# Antibody Fv variants against a streptococcal chorismate mutase

Target, chorismate mutase from Streptococcus: MELEKIRQEIDSIDKELVRLLERRMHCVEDVIRYKETHQNPVLDRAREDEVLANVAGLVQEKRYEETILATYRDLMKRSRGYQADQLDAD

Starting antibody Fv: VH: QVQLVQSGAEVKKPGASVKVSCKGSGYNFKKSITHWVRQAPGQRLEWIGEIYNLESYAKYNQKFKGRVTLTVDISASTAYMELSSLRSEDTAVYYCAREDLDGDYNSFDIWGQGTLVTVSS VL: DVVMTQSPLSLPVTPGEPASISCRSSQSILKHSPYNTVNWYLQKPGQSPQLLIYGISNRASGVPDRFSGSGSGTDFTLKISRVEAEDVGVYYCMQSSHDSFTFGQGTKVEIK

The predicted pose of the binder on its target:
């Protein structure tokens, strides 16, 4: 199996991932607007645990579960950081 | 150096109130949660509550709800705990502790030095 | 309300020997949750508590590798592979949840 063909497939997948991440960030912007008027904390521990449980349920190949869940935890951390920075801005 | 520095010891009479301060330095105070924990002489640690520093959003241990108020002054990087209607059972060392908003596992990774509050007749 | 029960409550040790502290929760933790978990703290004599272990098994920064944590469900263990004189103090487990934080009774480790 040629490494260059594998890398080309990953590059193609990464294009989709970036598009999906941007769409997710648009939803994060909507959450920020909501929180500006409702004084909710940036961190909602119960909701994040719910998201992780849902993500775990979507994973079909369980050998990838730990890695995918760790990736999602980091994604939520970065989203919280972005939200906190935007809500701090006066 | 990341640190939390608390106000000094207090002696109070039953029925009074006390306000303990906790000044943070060396970290992003706004991206942190401040926890308050007390320890009566010879007793276990007891969680009092938490405040999300940026939002000034507080959650309390139900045991203390109605008697405790947590606040922050972001410009001074300082959190406060006020406990009212003091009783002799409230004699304890009161700690503040930091949880990093970007951290994991609700860990209290930095603690203040503690403030002794003595309630006596 | 979560109840955390530690065993033993007093643990006299000889330097160089292993030590083990048990913690049992009245409520099971959530699998893979960073927010419903068990952390361990050490309070050395005359000091504030310090974080030792977070998320059951992760050592905090600066904590020696002789300390390890393990467990699942309701049963959790802190082990010290070779106790040193500086390890004396009171060890606390804490279960966190979304809305509350509960400490065990503490285990006093001291040199015999």

The site comprised a target loop, Gln39 to Leu43, and helical surfaces bearing Arg45, Asp49, Arg80 and Asp88, among other residues. Numbering is sequential along each chain and follows no antibody scheme. All structures and binding outcomes were computational predictions, and none was measured. Each step was made on the best design so far, called the baseline, and compared with it.

## Heavy-chain CDR1 and CDR2 and light-chain CDR1

In step 1, heavy-chain E55I was predicted to impair binding. Glu55 had rested against target Pro41 and hydrogen-bonded to the backbone of target Val42. An isoleucine side chain cannot form that bond, a plausible cost, although the variant could not be placed reliably on the target. The starting design remained the baseline.

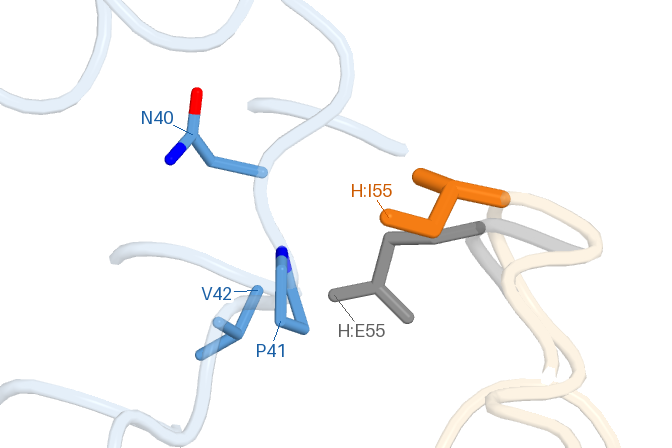
Heavy-chain E55I beside target Asn40, Pro41 and Val42, with the old side chain gray, the new one orange and target residues blue. The close-ups each come from a single predicted structure, whose polar contacts are dashed; a bond that most other predictions lack is treated as absent in the text.

Step 2, heavy-chain K31T/E50W, reduced predicted binding and was set aside. Lys31 had formed a salt bridge with target Asp85, and Glu50 with target Arg45. Both replacements were uncharged, which suggested lost charge pairing, but the modelled complex was uncertain and neither mutation could be blamed individually.

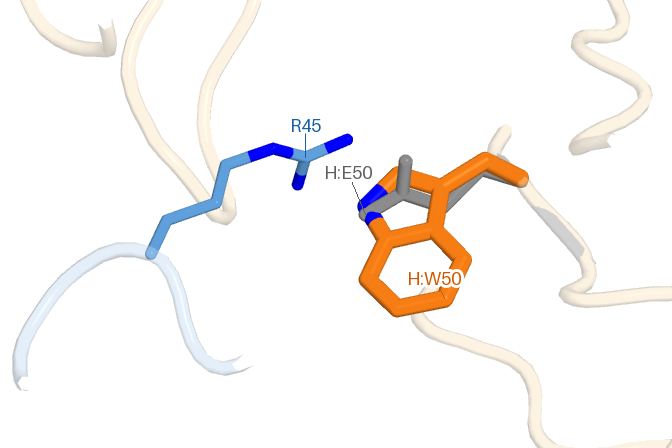
Heavy-chain E50W near target Arg45, with the variant superimposed on the earlier design's pose.

Step 3 combined heavy-chain E55Q with light-chain P34L and was predicted to improve binding greatly. Heavy-chain Gln55 kept the glutamate's contacts, lay against target Val42 and added a hydrogen bond to the backbone of target Asn40. Unlike a carboxylate, an amide can donate as well as accept hydrogen bonds, which suits an exposed backbone. Light-chain Leu34 retained contact with target Leu52 and Arg73, and its backbone bonded to target Asp49, presumably through the NH that proline lacks.

Elsewhere, heavy-chain Tyr52 moved its hydrogen bond from target Arg45 to the Leu43 backbone, heavy-chain Tyr57 reached target Gln39, and the backbone of heavy-chain Gly103 bonded to target Arg80. The two mutations, whose contributions could not be separated, entered the baseline together.

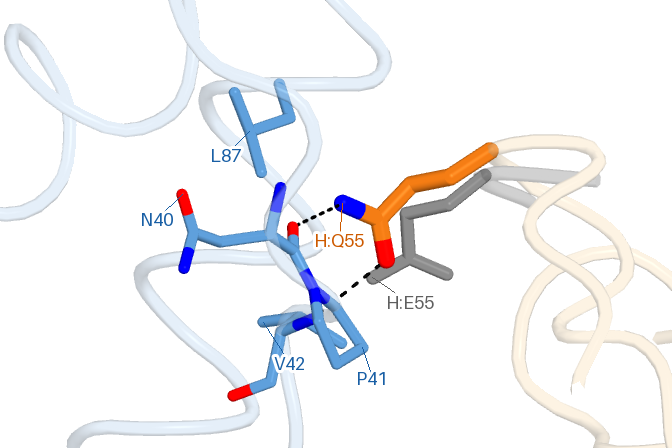
Heavy-chain E55Q with target Asn40, Pro41, Val42 and Leu87.

In step 4, heavy-chain Y57M left predicted binding essentially unchanged and was not kept. Methionine covered target Gln39 and Pro41, as tyrosine had, and also met Asn40. The aromatic ring therefore appeared dispensable.

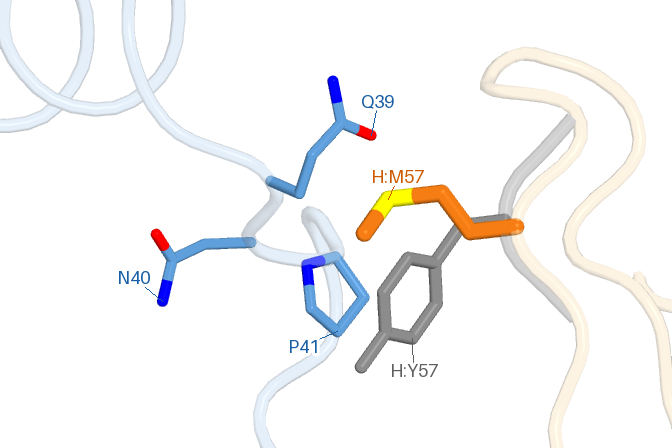
Heavy-chain Y57M with target Gln39, Asn40 and Pro41.

## The CDR3 loops and heavy-chain position 57

Predicted binding was about the same after step 5, heavy-chain Y57F/E99D, and the baseline stood. Phe57 preserved the contacts with target Gln39 and Pro41, while the shorter Asp99 lost the salt bridge to target Arg45. Heavy-chain Lys31 gained contact with target Ala84, whereas heavy-chain Gln55 and Leu101 lost their packing against target Val42 and Leu43, respectively. The bridge from position 99 seemed expendable, at least in this combination.

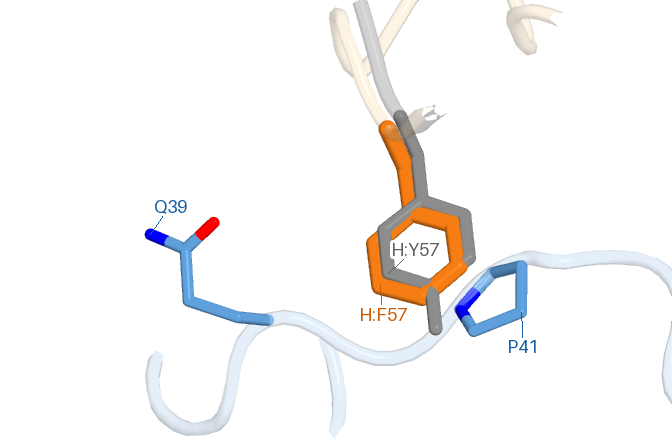
Heavy-chain Y57F with target Gln39 and Pro41.

Step 6, heavy-chain G103A, made no appreciable difference to predicted binding and was not retained. The glycine backbone had hydrogen-bonded to target Arg80, which alanine only grazed, suggesting that this bond contributed little.

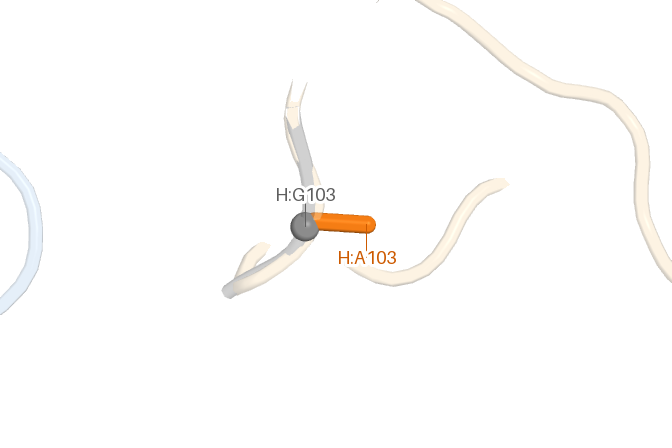
Heavy-chain G103A, with no target residue near enough to be drawn.

Light-chain H98R, step 7, was predicted to impair binding and was dropped. His98 had nestled against target Arg45, Ala46 and Asp49, hydrogen-bonding to Asp49 and, through its own backbone, to Arg45. Arginine held no persistent contact, perhaps because a long cation fitted poorly beside target Arg45.

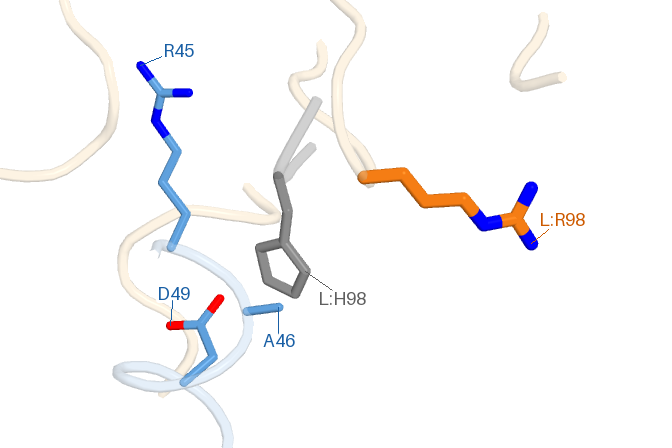
Light-chain H98R with target Arg45, Ala46 and Asp49.

Step 8, heavy-chain D102L, improved predicted binding and was carried forward. Asp102 had touched target Lys77, whereas leucine lay against target Arg80. Heavy-chain Asp104 gained a salt bridge to that arginine, although heavy-chain Leu101 lost contact with target Leu43, and light-chain His32 with target Ala56. Arginine offers an aliphatic stem as well as a charge, so leucine and a nearby acid may have complemented both.

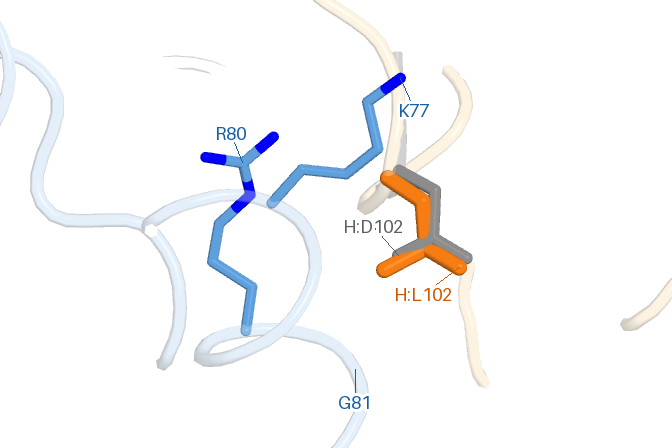
Heavy-chain D102L with target Lys77, Arg80 and Gly81.

In step 9, heavy-chain Y57I was predicted to improve binding and joined the baseline. Isoleucine added target Asn40 to the contacts with Gln39 and Pro41. Heavy-chain Lys59 also settled against target Pro41 and no longer sat near the like charge of target Arg45. Methionine had reached the same loop residues without benefit on an earlier baseline, so the gain may have reflected the branched shape or the lysine's shift.

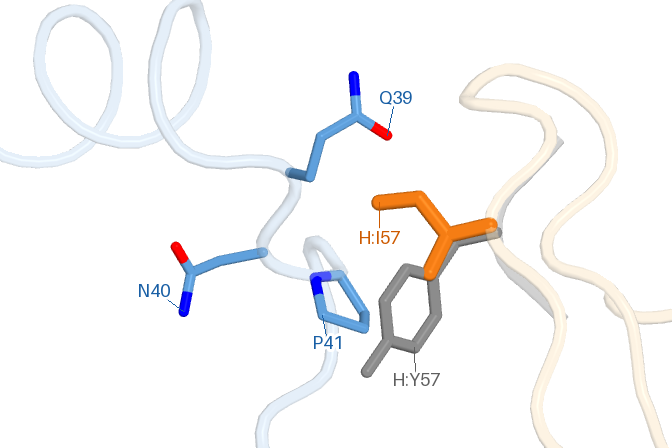
Heavy-chain Y57I with target Gln39, Asn40 and Pro41.

## The tip of heavy-chain CDR2

Predicted binding was reduced in step 10 by heavy-chain L54Y, and leucine was retained. Leu54 had fitted against target Ala84, Leu87 and Asp88. Tyrosine lost Ala84, and heavy-chain Lys59 left target Pro41. The ring was possibly too bulky for this patch of helix.

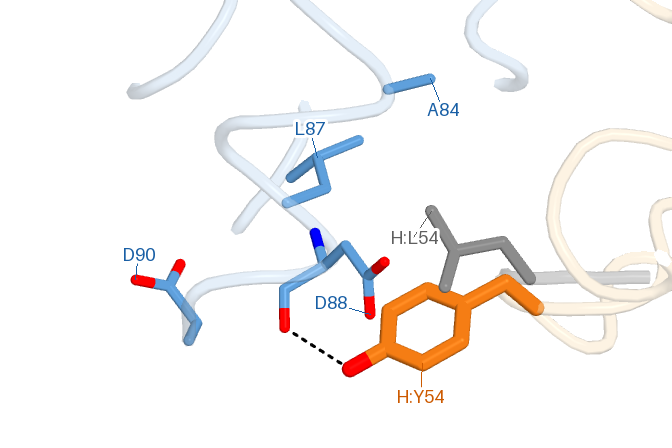
Heavy-chain L54Y with target Ala84, Leu87, Asp88 and Asp90.

Step 11, heavy-chain Q55F, was predicted to impair binding severely and was discarded. Phenylalanine touched only target Gln39, giving up Pro41 and the hydrogen bonds to the Asn40 and Val42 backbone. Heavy-chain Tyr52 also lost its hold on target Leu43, and heavy-chain Leu54 on target Ala84. Together with step 1, this suggested that position 55 needed a polar group able to pair with the loop backbone.

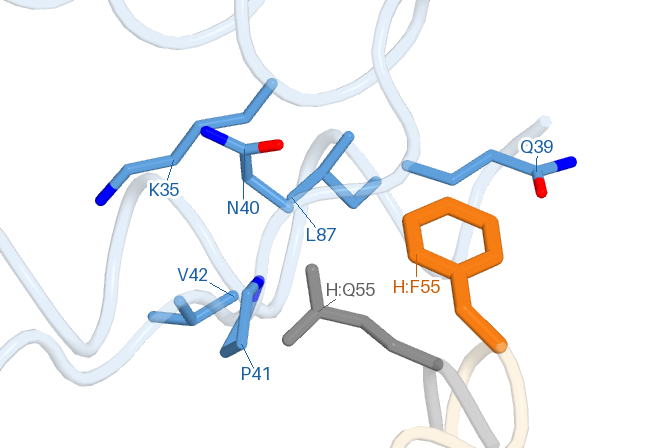
Heavy-chain Q55F with target residues including Gln39, Asn40, Pro41 and Val42.

## The surroundings of target Arg45, Asp49 and Arg80

In step 12, light-chain Y35I reduced predicted binding and was not kept. Tyr35 had spanned target Leu43, Arg45, Glu48 and Asp49, hydrogen-bonding to Arg80 and, by its backbone, to Asp49. Isoleucine kept only the packing against Arg45 and Asp49. Heavy-chain Asp104 also lost its bridge to target Arg80, and light-chain His98 disengaged from target Asp49, implying that the tyrosine helped to organize nearby contacts.

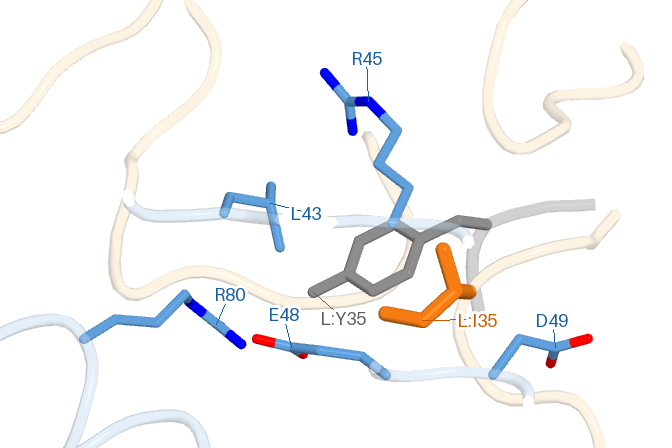
Light-chain Y35I with target Leu43, Arg45, Glu48, Asp49 and Arg80.

Light-chain Y35D, step 13, was predicted to impair binding, so tyrosine stayed. Aspartate still touched target Arg45 and kept the backbone bond to target Asp49, but it missed Arg80 and placed a negative charge beside Asp49. The heavy-chain Asp104 bridge was again lost. The shared cost of both replacements was probably the loss of tyrosine's reach, with repulsion a possible addition here.

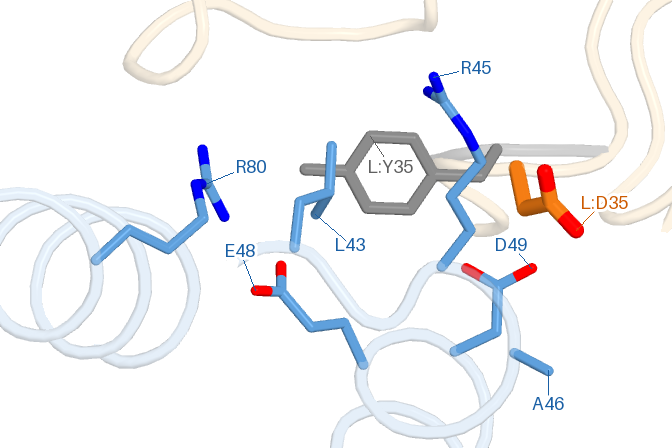
Light-chain Y35D with target Leu43, Arg45, Ala46, Glu48, Asp49 and Arg80.

Step 14, heavy-chain E50K, sharply reduced predicted binding and was rejected. A salt bridge with target Arg45 gave way to neighbouring positive charges. Heavy-chain Tyr52, Lys59 and Leu101 lost packing against the target loop, although the backbone of heavy-chain Leu102 gained a bond to target Arg80. Repulsion at Arg45 was the likeliest cause.

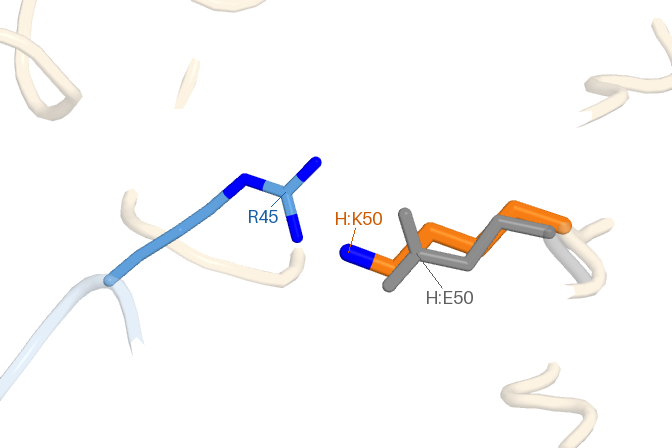
Heavy-chain E50K with target Arg45.

In step 15, heavy-chain L102K was predicted to impair binding and was not adopted. Lysine exchanged leucine's packing against target Arg80 for a backbone hydrogen bond to it. Heavy-chain Lys59 lost target Pro41, while heavy-chain Lys31 gained target Asp88. Leucine had now outranked both an acid and a base, consistent with a preference for nonpolar contact.

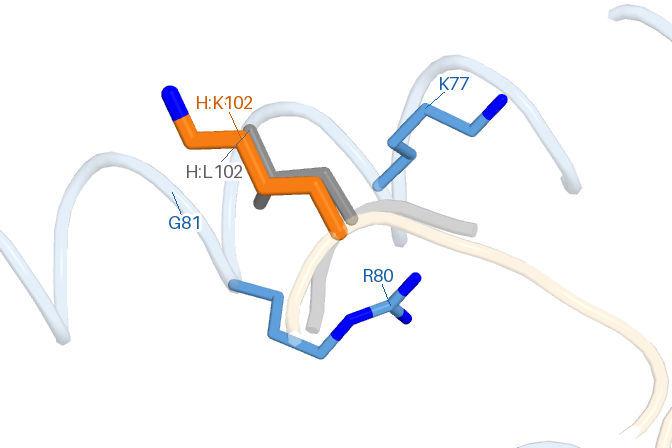
Heavy-chain L102K with target Lys77, Arg80 and Gly81.

With light-chain F101V in step 16, predicted binding was reduced, and the baseline was kept. Phe101 had only brushed target Arg45, and valine made no lasting contact. These contacts did not explain the result.

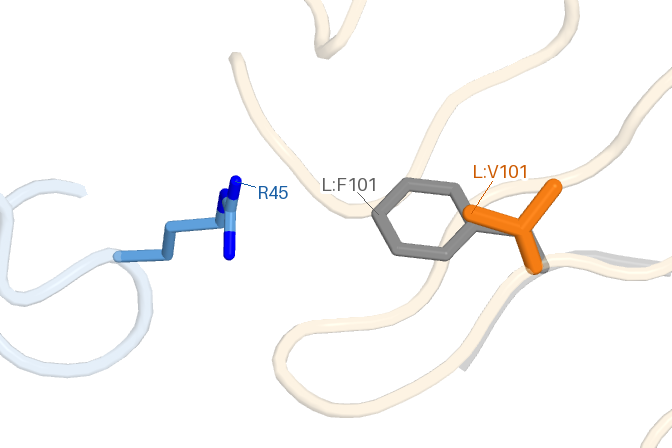
Light-chain F101V with target Arg45.

## The interface as a whole

The highest-ranked design carried heavy-chain E55Q/Y57I/D102L and light-chain P34L. Its predicted binding was greatly improved over the start, and its interface was modelled with confidence.

Final sequence: VH: QVQLVQSGAEVKKPGASVKVSCKGSGYNFKKSITHWVRQAPGQRLEWIGEIYNLQSIAKYNQKFKGRVTLTVDISASTAYMELSSLRSEDTAVYYCAREDLLGDYNSFDIWGQGTLVTVSS VL: DVVMTQSPLSLPVTPGEPASISCRSSQSILKHSLYNTVNWYLQKPGQSPQLLIYGISNRASGVPDRFSGSGSGTDFTLKISRVEAEDVGVYYCMQSSHDSFTFGQGTKVEIK

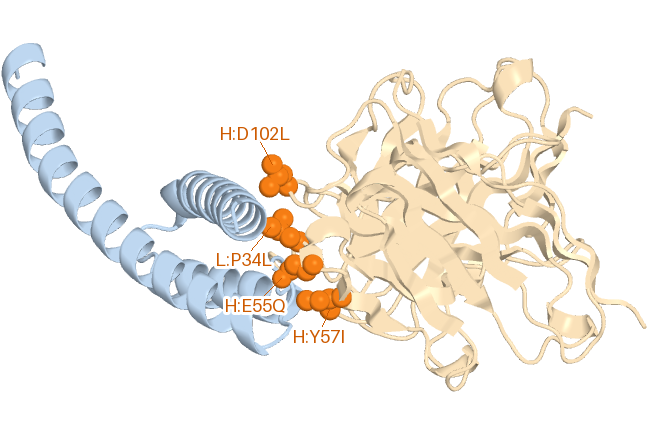
The final complex, with the target pale blue, the binder pale orange and side chains that differ from the start as orange spheres.

Along the target's Gln39 to Leu43 loop, the predictions favored a hydrogen-bonding side chain at heavy-chain position 55 and isoleucine at 57. Glutamine at 55 ranked best, though its benefit was seen only together with light-chain Leu34. On the target helices, they favored leucine at heavy-chain position 54, against Ala84 and Leu87, and at 102, against Arg80. Around target Arg45 and Asp49, they favored an acid at heavy-chain position 50, with light-chain Tyr35, His98 and, for unclear reasons, Phe101.

The predictions disfavored positive side chains near target Arg45, hydrophobic residues at heavy-chain position 55, a bulky ring at heavy-chain 54, either charge at heavy-chain 102, and smaller replacements for light-chain Tyr35.